Designing a minibinder against a Bacteroidales metallo-beta-lactamase domain protein

The target is a metallo-beta-lactamase domain-containing protein from Bacteroidales, possibly a single domain of it. The binder has 93 residues. All structures and outcomes here are computed predictions, and binding was never measured.

Target sequence: MNTIRIENDLLQSATYLFDGYLVDCGDSEKIIEALGDRELKGVFLTHCHQDHIYGIEKVLNRYPHAKVYCSQKTFEGLHDDHLNLSYIIPEYSFCFTKDENVVILEEGKHTIDDMMVEVLSTSGHSEDCLSFIIEDKIFTGDSYIPFAKVFTKWPTSKKALALENEAKLKEIADTLNLKVFPGHWTR

Starting binder: QESEEERDKIYDLFQDIVEVIIKKMYPDSGFEFDDDDDDDYDDEDYEEIIEEVKGMDDENLSKLIKRMFGIFNNPDSFEEFKKKLLEEAKKLQ

Predicted structure:
Amino acid sequence: MNTIRIENDLLQSATYLFDGYLVDCGDSEKIIEALGDRELKGVFLTHCHQDHIYGIEKVLNRYPHAKVYCSQKTFEGLHDDHLNLSYIIPEYSFCFTKDENVVILEEGKHTIDDMMVEVLSTSGHSEDCLSFIIEDKIFTGDSYIPFAKVFTKWPTSKKALALENEAKLKEIADTLNLKVFPGHWTR
Amino acid sequence: QESEEERDKIYDLFQDIVEVIIKKMYPDSGFEFDDDDDDDYDDEDYEEIIEEVKGMDDENLSKLIKRMFGIFNNPDSFEEFKKKLLEEAKKLQ
Repeated sequence: MNTIRIENDLLQSATYLFDGYLVDCGDSEKIIEALGDRELKGVFLTHCHQDHIYGIEKVLNRYPHAKVYCSQKTFEGLHDDHLNLSYIIPEYSFCFTKDENVVILEEGKHTIDDMMVEVLSTSGHSEDCLSFIIEDKIFTGDSYIPFAKVFTKWPTSKKALALENEAKLKEIADTLNLKVFPGHWTR
Repeated sequence: QESEEERDKIYDLFQDIVEVIIKKMYPDSGFEFDDDDDDDYDDEDYEEIIEEVKGMDDENLSKLIKRMFGIFNNPDSFEEFKKKLLEEAKKLQ
């Protein structure tokens, strides 16, 4: 699986593109450019913080058949500027209108378009956090960033849980020899 | 490794300053601006950063958060991070 990292302008967050899927959905113009003539099949959201979702409405306007895979709490956060922290940087605000495209994923193994996706509930950085294992890769959002400490000072953070799940993600990635795709700073 | 301790100091300061900013921008959440809250930074640069933050409106606090992420993306050392952060805070005042 060839994975492209797209660095978003807002807070230098990451969006990943592979096989017509995204993990997170930041800068819509960069996403559309990276897709070129390819179709977008779906978007996996790790969590609803603004810098990871701010392009979602525009992307779904362009690719209206794409599905959005996320936790129930991430879905709630798409509609709530306090849960997604967009009140802090209001010029990147958006109104989400694509509820029919959303597919709620619970923790566990899923088959999506013949692709095996293992979903881990990794709450702590925020309550809604998911991590996704696909083949030899793990997409950890902001729940685990190699060479960094999990950020626990947002109003939506639960510090003890964040530290616990950061340690679990590191152990899982190391034990299974997974390549880590974090939500910020790969180096 | 040796740089791990430097990195930890940078991350701790980064998170502490963001917390101060959020408490100021979101005061009805029950947050209090409390100096004994979180740190052992016994230096004038930190105290000066906090004073700059206390004087900012919400627009400038939002700008500071964005600049902090830019500085944090390329940290040289803890002392350099503090100096860059103070310089950016002063530019917004």

The site consists mostly of loops. Binder helix 1 follows the target stretch from Phe147 to Pro155, where aromatic rings lie among lysines. Helix 3 meets target Leu11, Ile88, Ile89, Glu91 and His184, and a binder loop reaches target Tyr87 and Pro155. Each variant is made from the current lead and compared with it.

With I22L+G70K+F72M+K84R, predicted affinity increases. Binder Leu22 stays against target Ile88 and Trp154 but leaves Pro155. Lys70 lies along target Gln12, which glycine only grazed, while Arg84 stays outside the interface. Met72, Tyr11 and Phe14 all newly reach target Trp185. Covering that large ring may help, though no mutation is isolated. All four carry forward in the current lead.

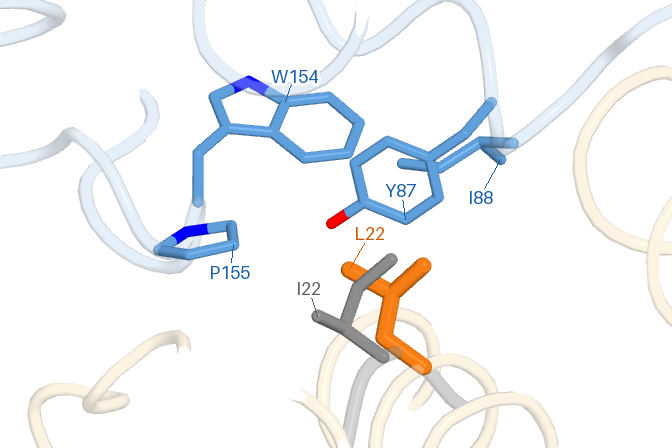
I22L, with the old side chain gray, the new one orange, and target Tyr87, Ile88, Trp154 and Pro155 blue. Here and below, any dashes link polar atoms that lie close in one sampled model; the text follows the consensus of the predictions, so the two can differ.

F31Q+N73H ranks about the same, so the lead stays. Polar Gln31 gives up the phenylalanine's contacts with target His82, Pro155 and Thr156, while binder His73 adds hydrogen bonds to target Trp185 and Thr186. The changes may cancel, or both may matter little.

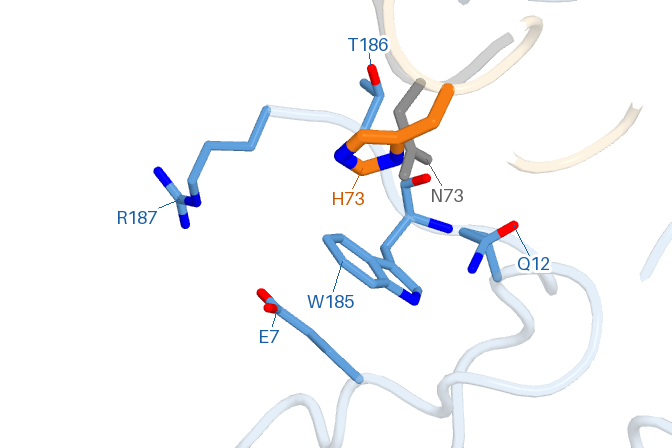
N73H beside target Gln12, Trp185 and Thr186.

F31Y+F69Y leaves predicted affinity essentially unchanged and is not kept. Each binder ring gains a hydroxyl. Tyr31 retains target Pro155 and Thr156 but loses His82, and Tyr69 retains target Leu11 and His184 but loses Trp154 and Trp185. The lost contacts appear dispensable here.

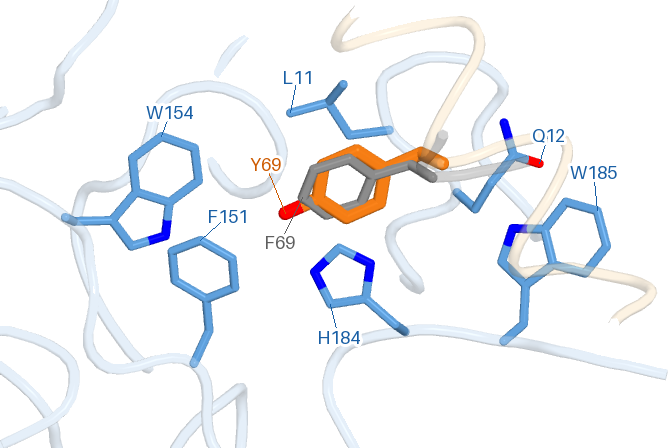
F69Y among target Leu11, Trp154, His184 and Trp185.

F31Y+N74E also comes out level, and the lead stands. Binder Tyr31 now hydrogen-bonds to the backbone of target Lys153, while Glu74, like the asparagine before it, finds no lasting partner. Binder Asn73 trades target Gln12 for a backbone hydrogen bond with Arg187.

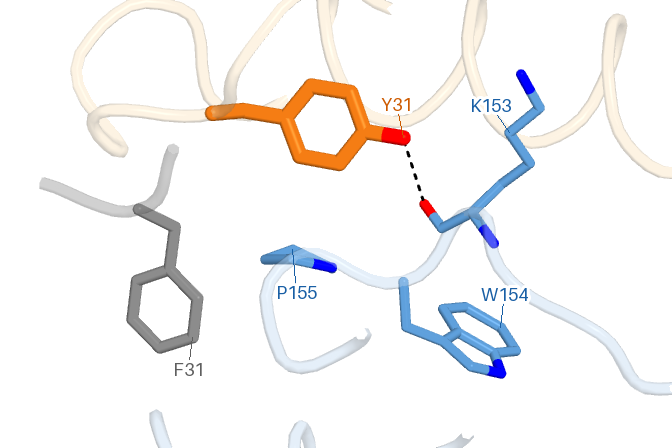
F31Y near target Lys153, Trp154 and Pro155, with the old binder laid onto the new pose.

Y11W+F69L ranks far worse. The binder can no longer be placed reliably, so its new contacts are unknown. In the lead, Tyr11 meets target Ala148, Lys149 and Trp185, and Phe69 sits among target Leu11, Trp154, His184 and Trp185. Tryptophan may crowd the first site, or leucine may underfill the second.

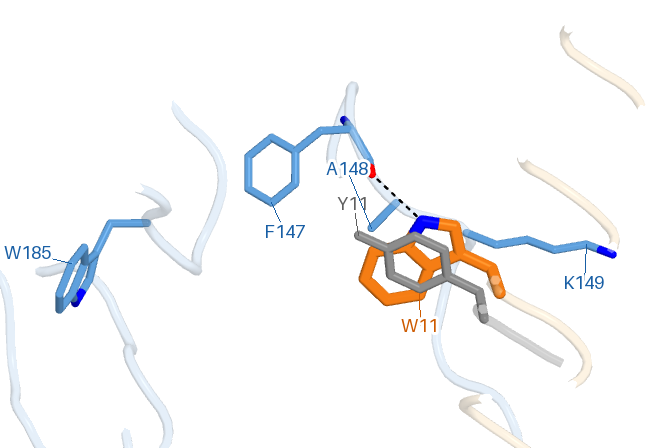
Y11W with target Phe147, Ala148, Lys149 and Trp185.

Under R7K+I65T, the modelled interaction gets much weaker, again without a trustworthy pose. Binder Arg7 normally rests against target Phe147, while Ile65 only brushes target Leu11 and Ile88. Such modest contacts hardly explain the loss, although a polar threonine might disturb the binder's own packing.

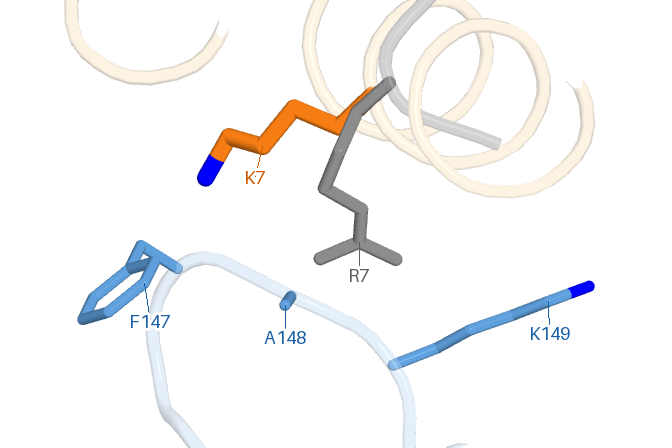
R7K near target Phe147, Ala148 and Lys149.

D12N+I65H comes out far behind in the prediction, and its placement is uncertain. Asparagine lacks the charge that binder Asp12 uses in a salt bridge with target Lys149, and histidine replaces an aliphatic side chain with a polar ring. Either could be responsible.

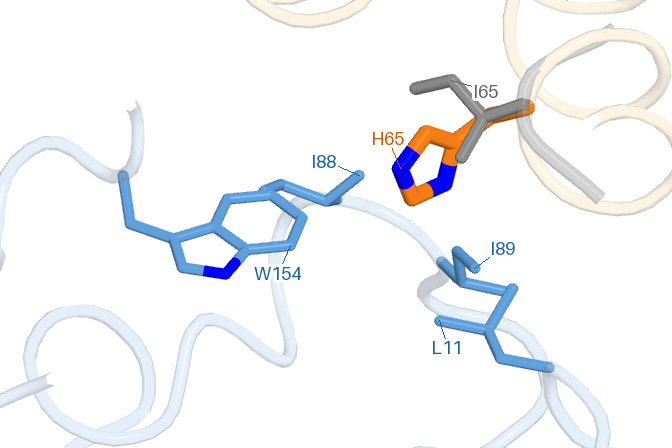
I65H laid onto the earlier design's pose, near target Leu11, Ile88, Ile89 and Trp154.

For F14K+V18L+F31L+F69I, predicted affinity decreases sharply, and no dependable arrangement emerges. In the lead, Phe14, Val18 and Phe69 together cover target Phe151, Trp154 and Trp185, with Phe31 against Pro155. Adding a charge to this nonpolar cluster while removing rings is plausibly costly, but the effects cannot be separated.

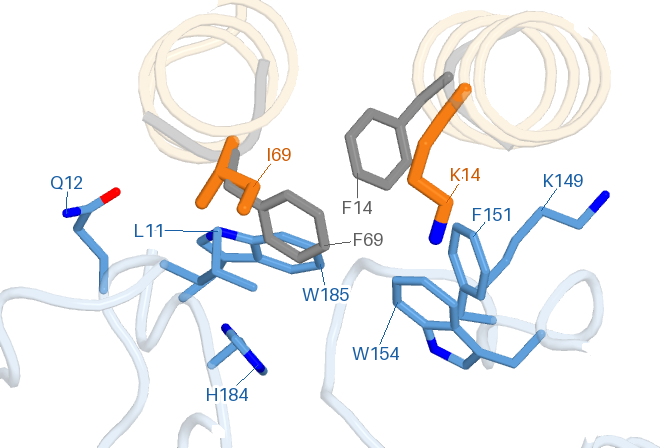
F69I and F14K laid onto the earlier design's pose, with target Leu11, Phe151, Trp154 and Trp185.

F31Y+N73P makes no clear difference to the ranking and is set aside. Binder Tyr31 lies along target Lys153, Trp154 and Pro155, hydrogen-bonding to the Lys153 backbone. Pro73 keeps target Trp185 but loses Gln12. Proline usually disrupts helices and may be tolerated here because helix 3 is ending.

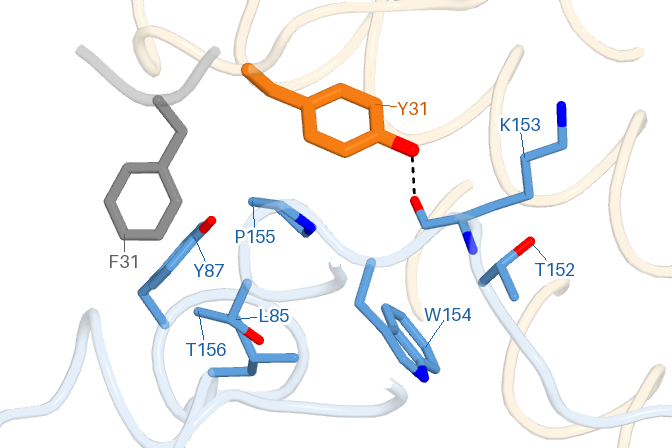
F31Y beside target Lys153, Trp154, Pro155 and Thr156.

With F31I+D37Y, the modelled interaction holds steady, as does the lead. The smaller Ile31 keeps only target Pro155, and binder position 37 stays unengaged. Binder Phe33 leaves Pro155, while Asp34 gains a salt bridge to target Lys159. A ring at position 31 again seems optional.

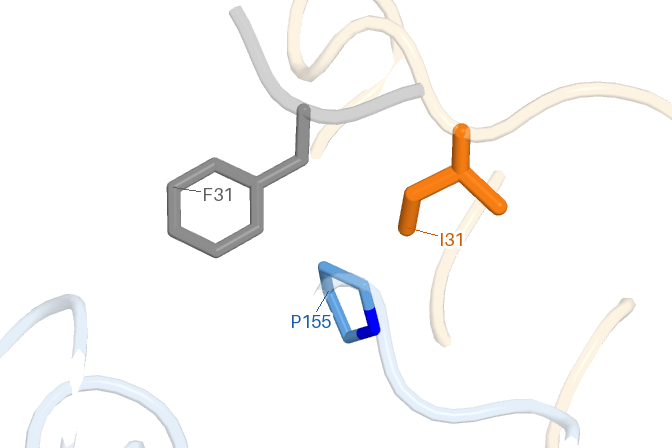
F31I beside target Pro155, with the old binder laid onto the new pose.

D12L+D37E+I65A+K66Q makes the modelled interface deteriorate severely. None of the new residues holds a stable contact. The salt bridges from binder Asp12 to target Lys149 and from binder Lys66 to target Glu91 vanish, as does Lys66's packing against target Leu11 and Ile89. These losses offer a likely explanation, though shrinking Ile65 may contribute.

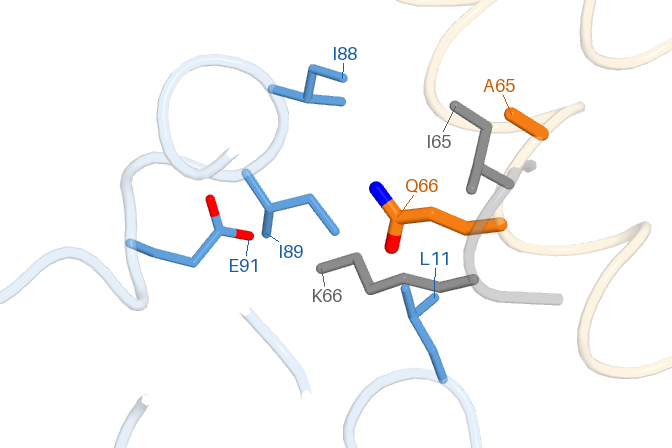
K66Q and I65A with target Leu11, Ile88, Ile89 and Glu91.

R7Q+D8N+D36E+D37E ranks alongside the lead without replacing it. Binder Gln7 and Asn8 loosen their hold on target Phe147 and Lys149, respectively, suggesting that these contacts contribute little here. The loop mutations preserve charge, with Glu36 still skimming target Lys159 and Glu37 still free.

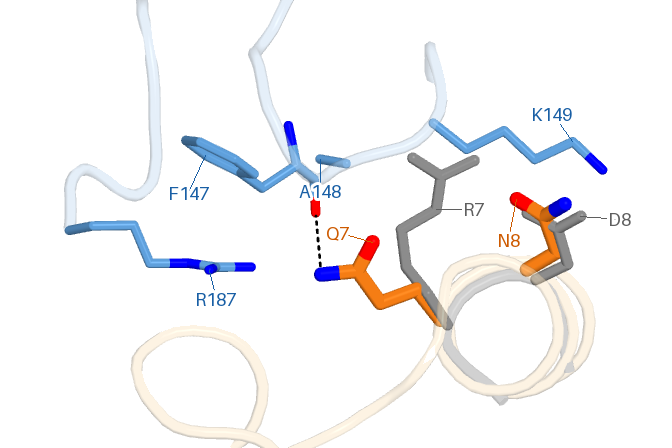
R7Q and D8N near target Phe147, Ala148, Lys149 and Arg187.

R7Y+F14R+F33W+D37N brings a large decrease in predicted affinity. Binder Arg14 loses the phenylalanine's contacts with target Phe151 and Trp185, and Tyr7 only grazes target Phe147. Trp33 still meets target Pro155, and Asn37 remains unengaged. Suspicion falls on position 14, where a charge again replaces a ring, though that mutation is not tested alone.

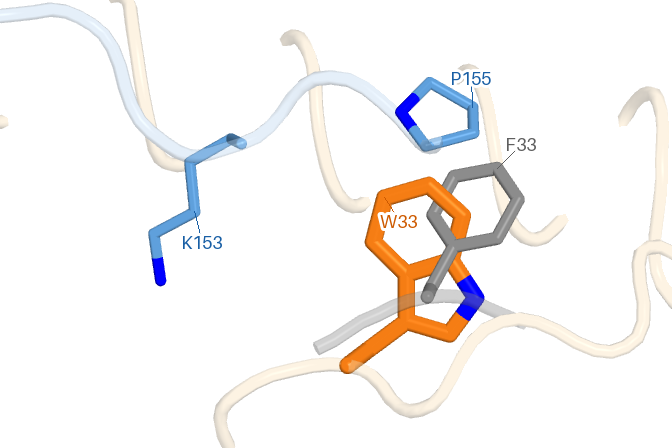
F33W beside target Lys153 and Pro155.

With S29I+F69Y, the modelled interface improves. Binder Ser29 had no regular partner, whereas Ile29 rests against target Tyr87 and Pro155, whose rings suit a branched nonpolar side chain. Tyr69 again keeps only target Leu11 and His184. Because F69Y brought no gain alongside F31Y, Ile29 is the likelier cause. Both mutations enter the current lead.

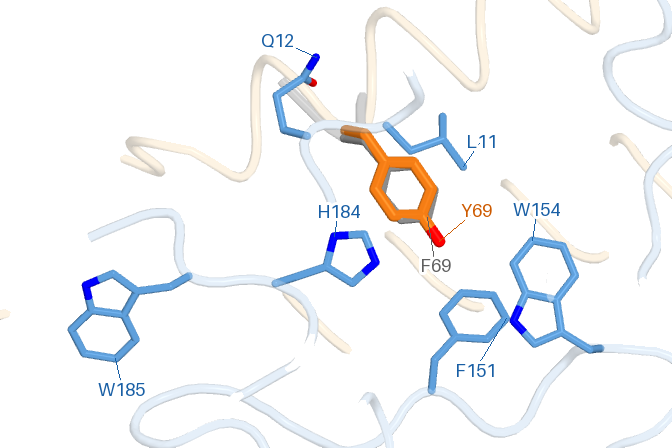
F69Y with target Leu11, Phe151, Trp154, His184 and Trp185.

Y11K+Y26E+F31Y+D34N ranks far worse than this lead. Binder Lys11 and Tyr31 preserve their predecessors' contacts. Glu26, however, loses target Ile88 and a hydrogen bond to the backbone of target Tyr87, and Asn34 forfeits a salt bridge with target Lys153. Those losses may explain the result, as might placing Lys11 beside the like-charged target Lys149.

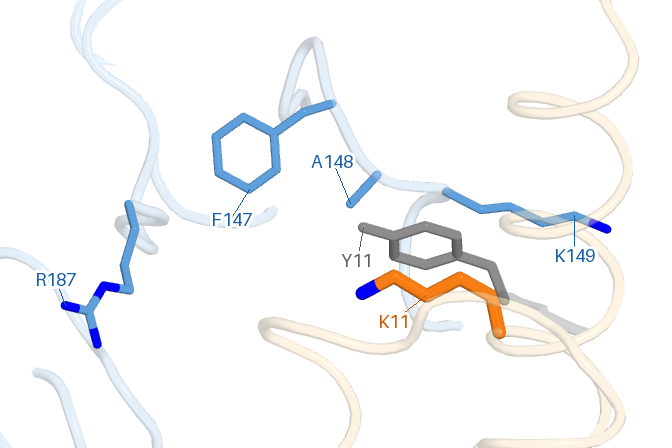
Y11K near target Phe147, Ala148, Lys149 and Arg187.

Y11S+V18M comes out ahead in the prediction and becomes the current lead. Binder Ser11 gives up target Ala148 but hydrogen-bonds to the backbone of Lys149, and flexible Met18 keeps valine's partners, target Phe151 and Trp154. Binder Arg7 gains target Ala148 and a hydrogen bond to the Pro146 backbone, while Glu2 pairs with target Arg187. The small serine may let helix 1 settle closer, although methionine could share the credit.

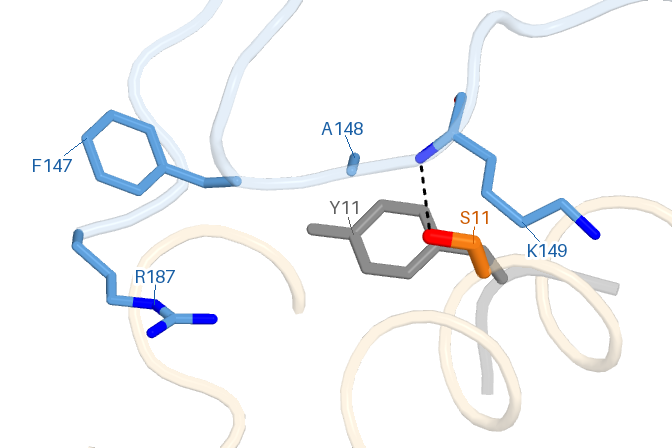
Y11S near target Phe147, Ala148, Lys149 and Arg187.

After M25I+D58K, predicted affinity is about the same, and neither mutation is kept. Binder position 25 loses a faint contact with target Ile88, position 58 gains one with target Tyr87, and Asp12 loses its packing against target Lys149. Both mutated positions appear peripheral.

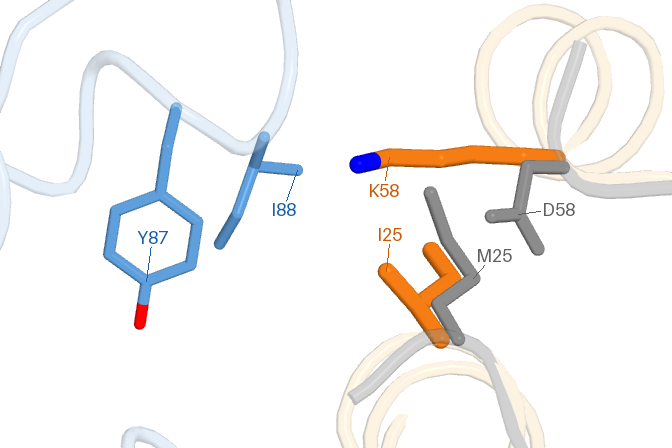
M25I and D58K beside target Tyr87 and Ile88.

The best design overall carries Y11S+V18M+I22L+S29I+F69Y+G70K+F72M+K84R. It ranks far better than the start, and its interface is predicted with confidence.

Final binder: QESEEERDKISDLFQDIMEVILKKMYPDIGFEFDDDDDDDYDDEDYEEIIEEVKGMDDENLSKLIKRMYKIMNNPDSFEEFKKRLLEEAKKLQ

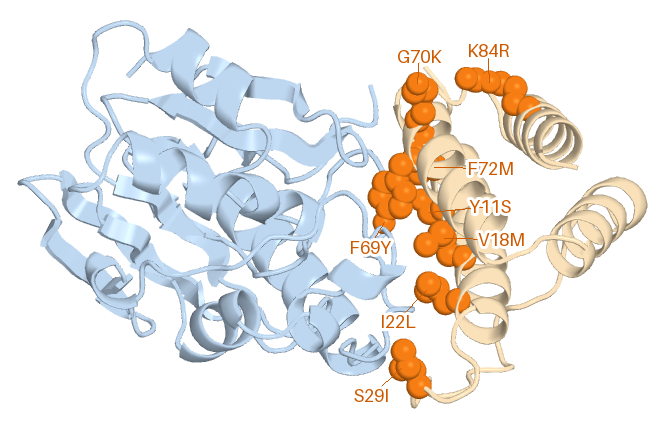
The final complex, with the target pale blue, the binder pale orange and side chains that differ from the start as orange spheres.

Against this target, the predictions favor a nonpolar center. Binder Phe14, Met18 and Leu22 cover target Phe151, Trp154 and Ile88, while Tyr26 and Ile29 extend that cover to target Tyr87 and Pro155. Binder position 69 accepts phenylalanine or tyrosine against target Leu11 and His184. Position 31 is more permissive, and extra hydrogen bonds at 31 or 73 bring no evident gain.

Around this center, the predictions favor neutral polar residues that bond to the target backbone, as binder Ser11, Gln15 and Ser62 do, together with complementary charges. Binder Asp12 and Glu19 face target Lys149 and Lys153, the acidic loop faces target Lys158 and Lys159, and binder Lys66 faces target Glu91. The changes to avoid in the binder, all inferred from combined mutations, are a positive charge at 14, tryptophan or lysine at 11, glutamate at 26, an aliphatic residue at 69, loss of charge at 12 or 66, and replacement of Ile65, which may matter despite scarcely reaching the target.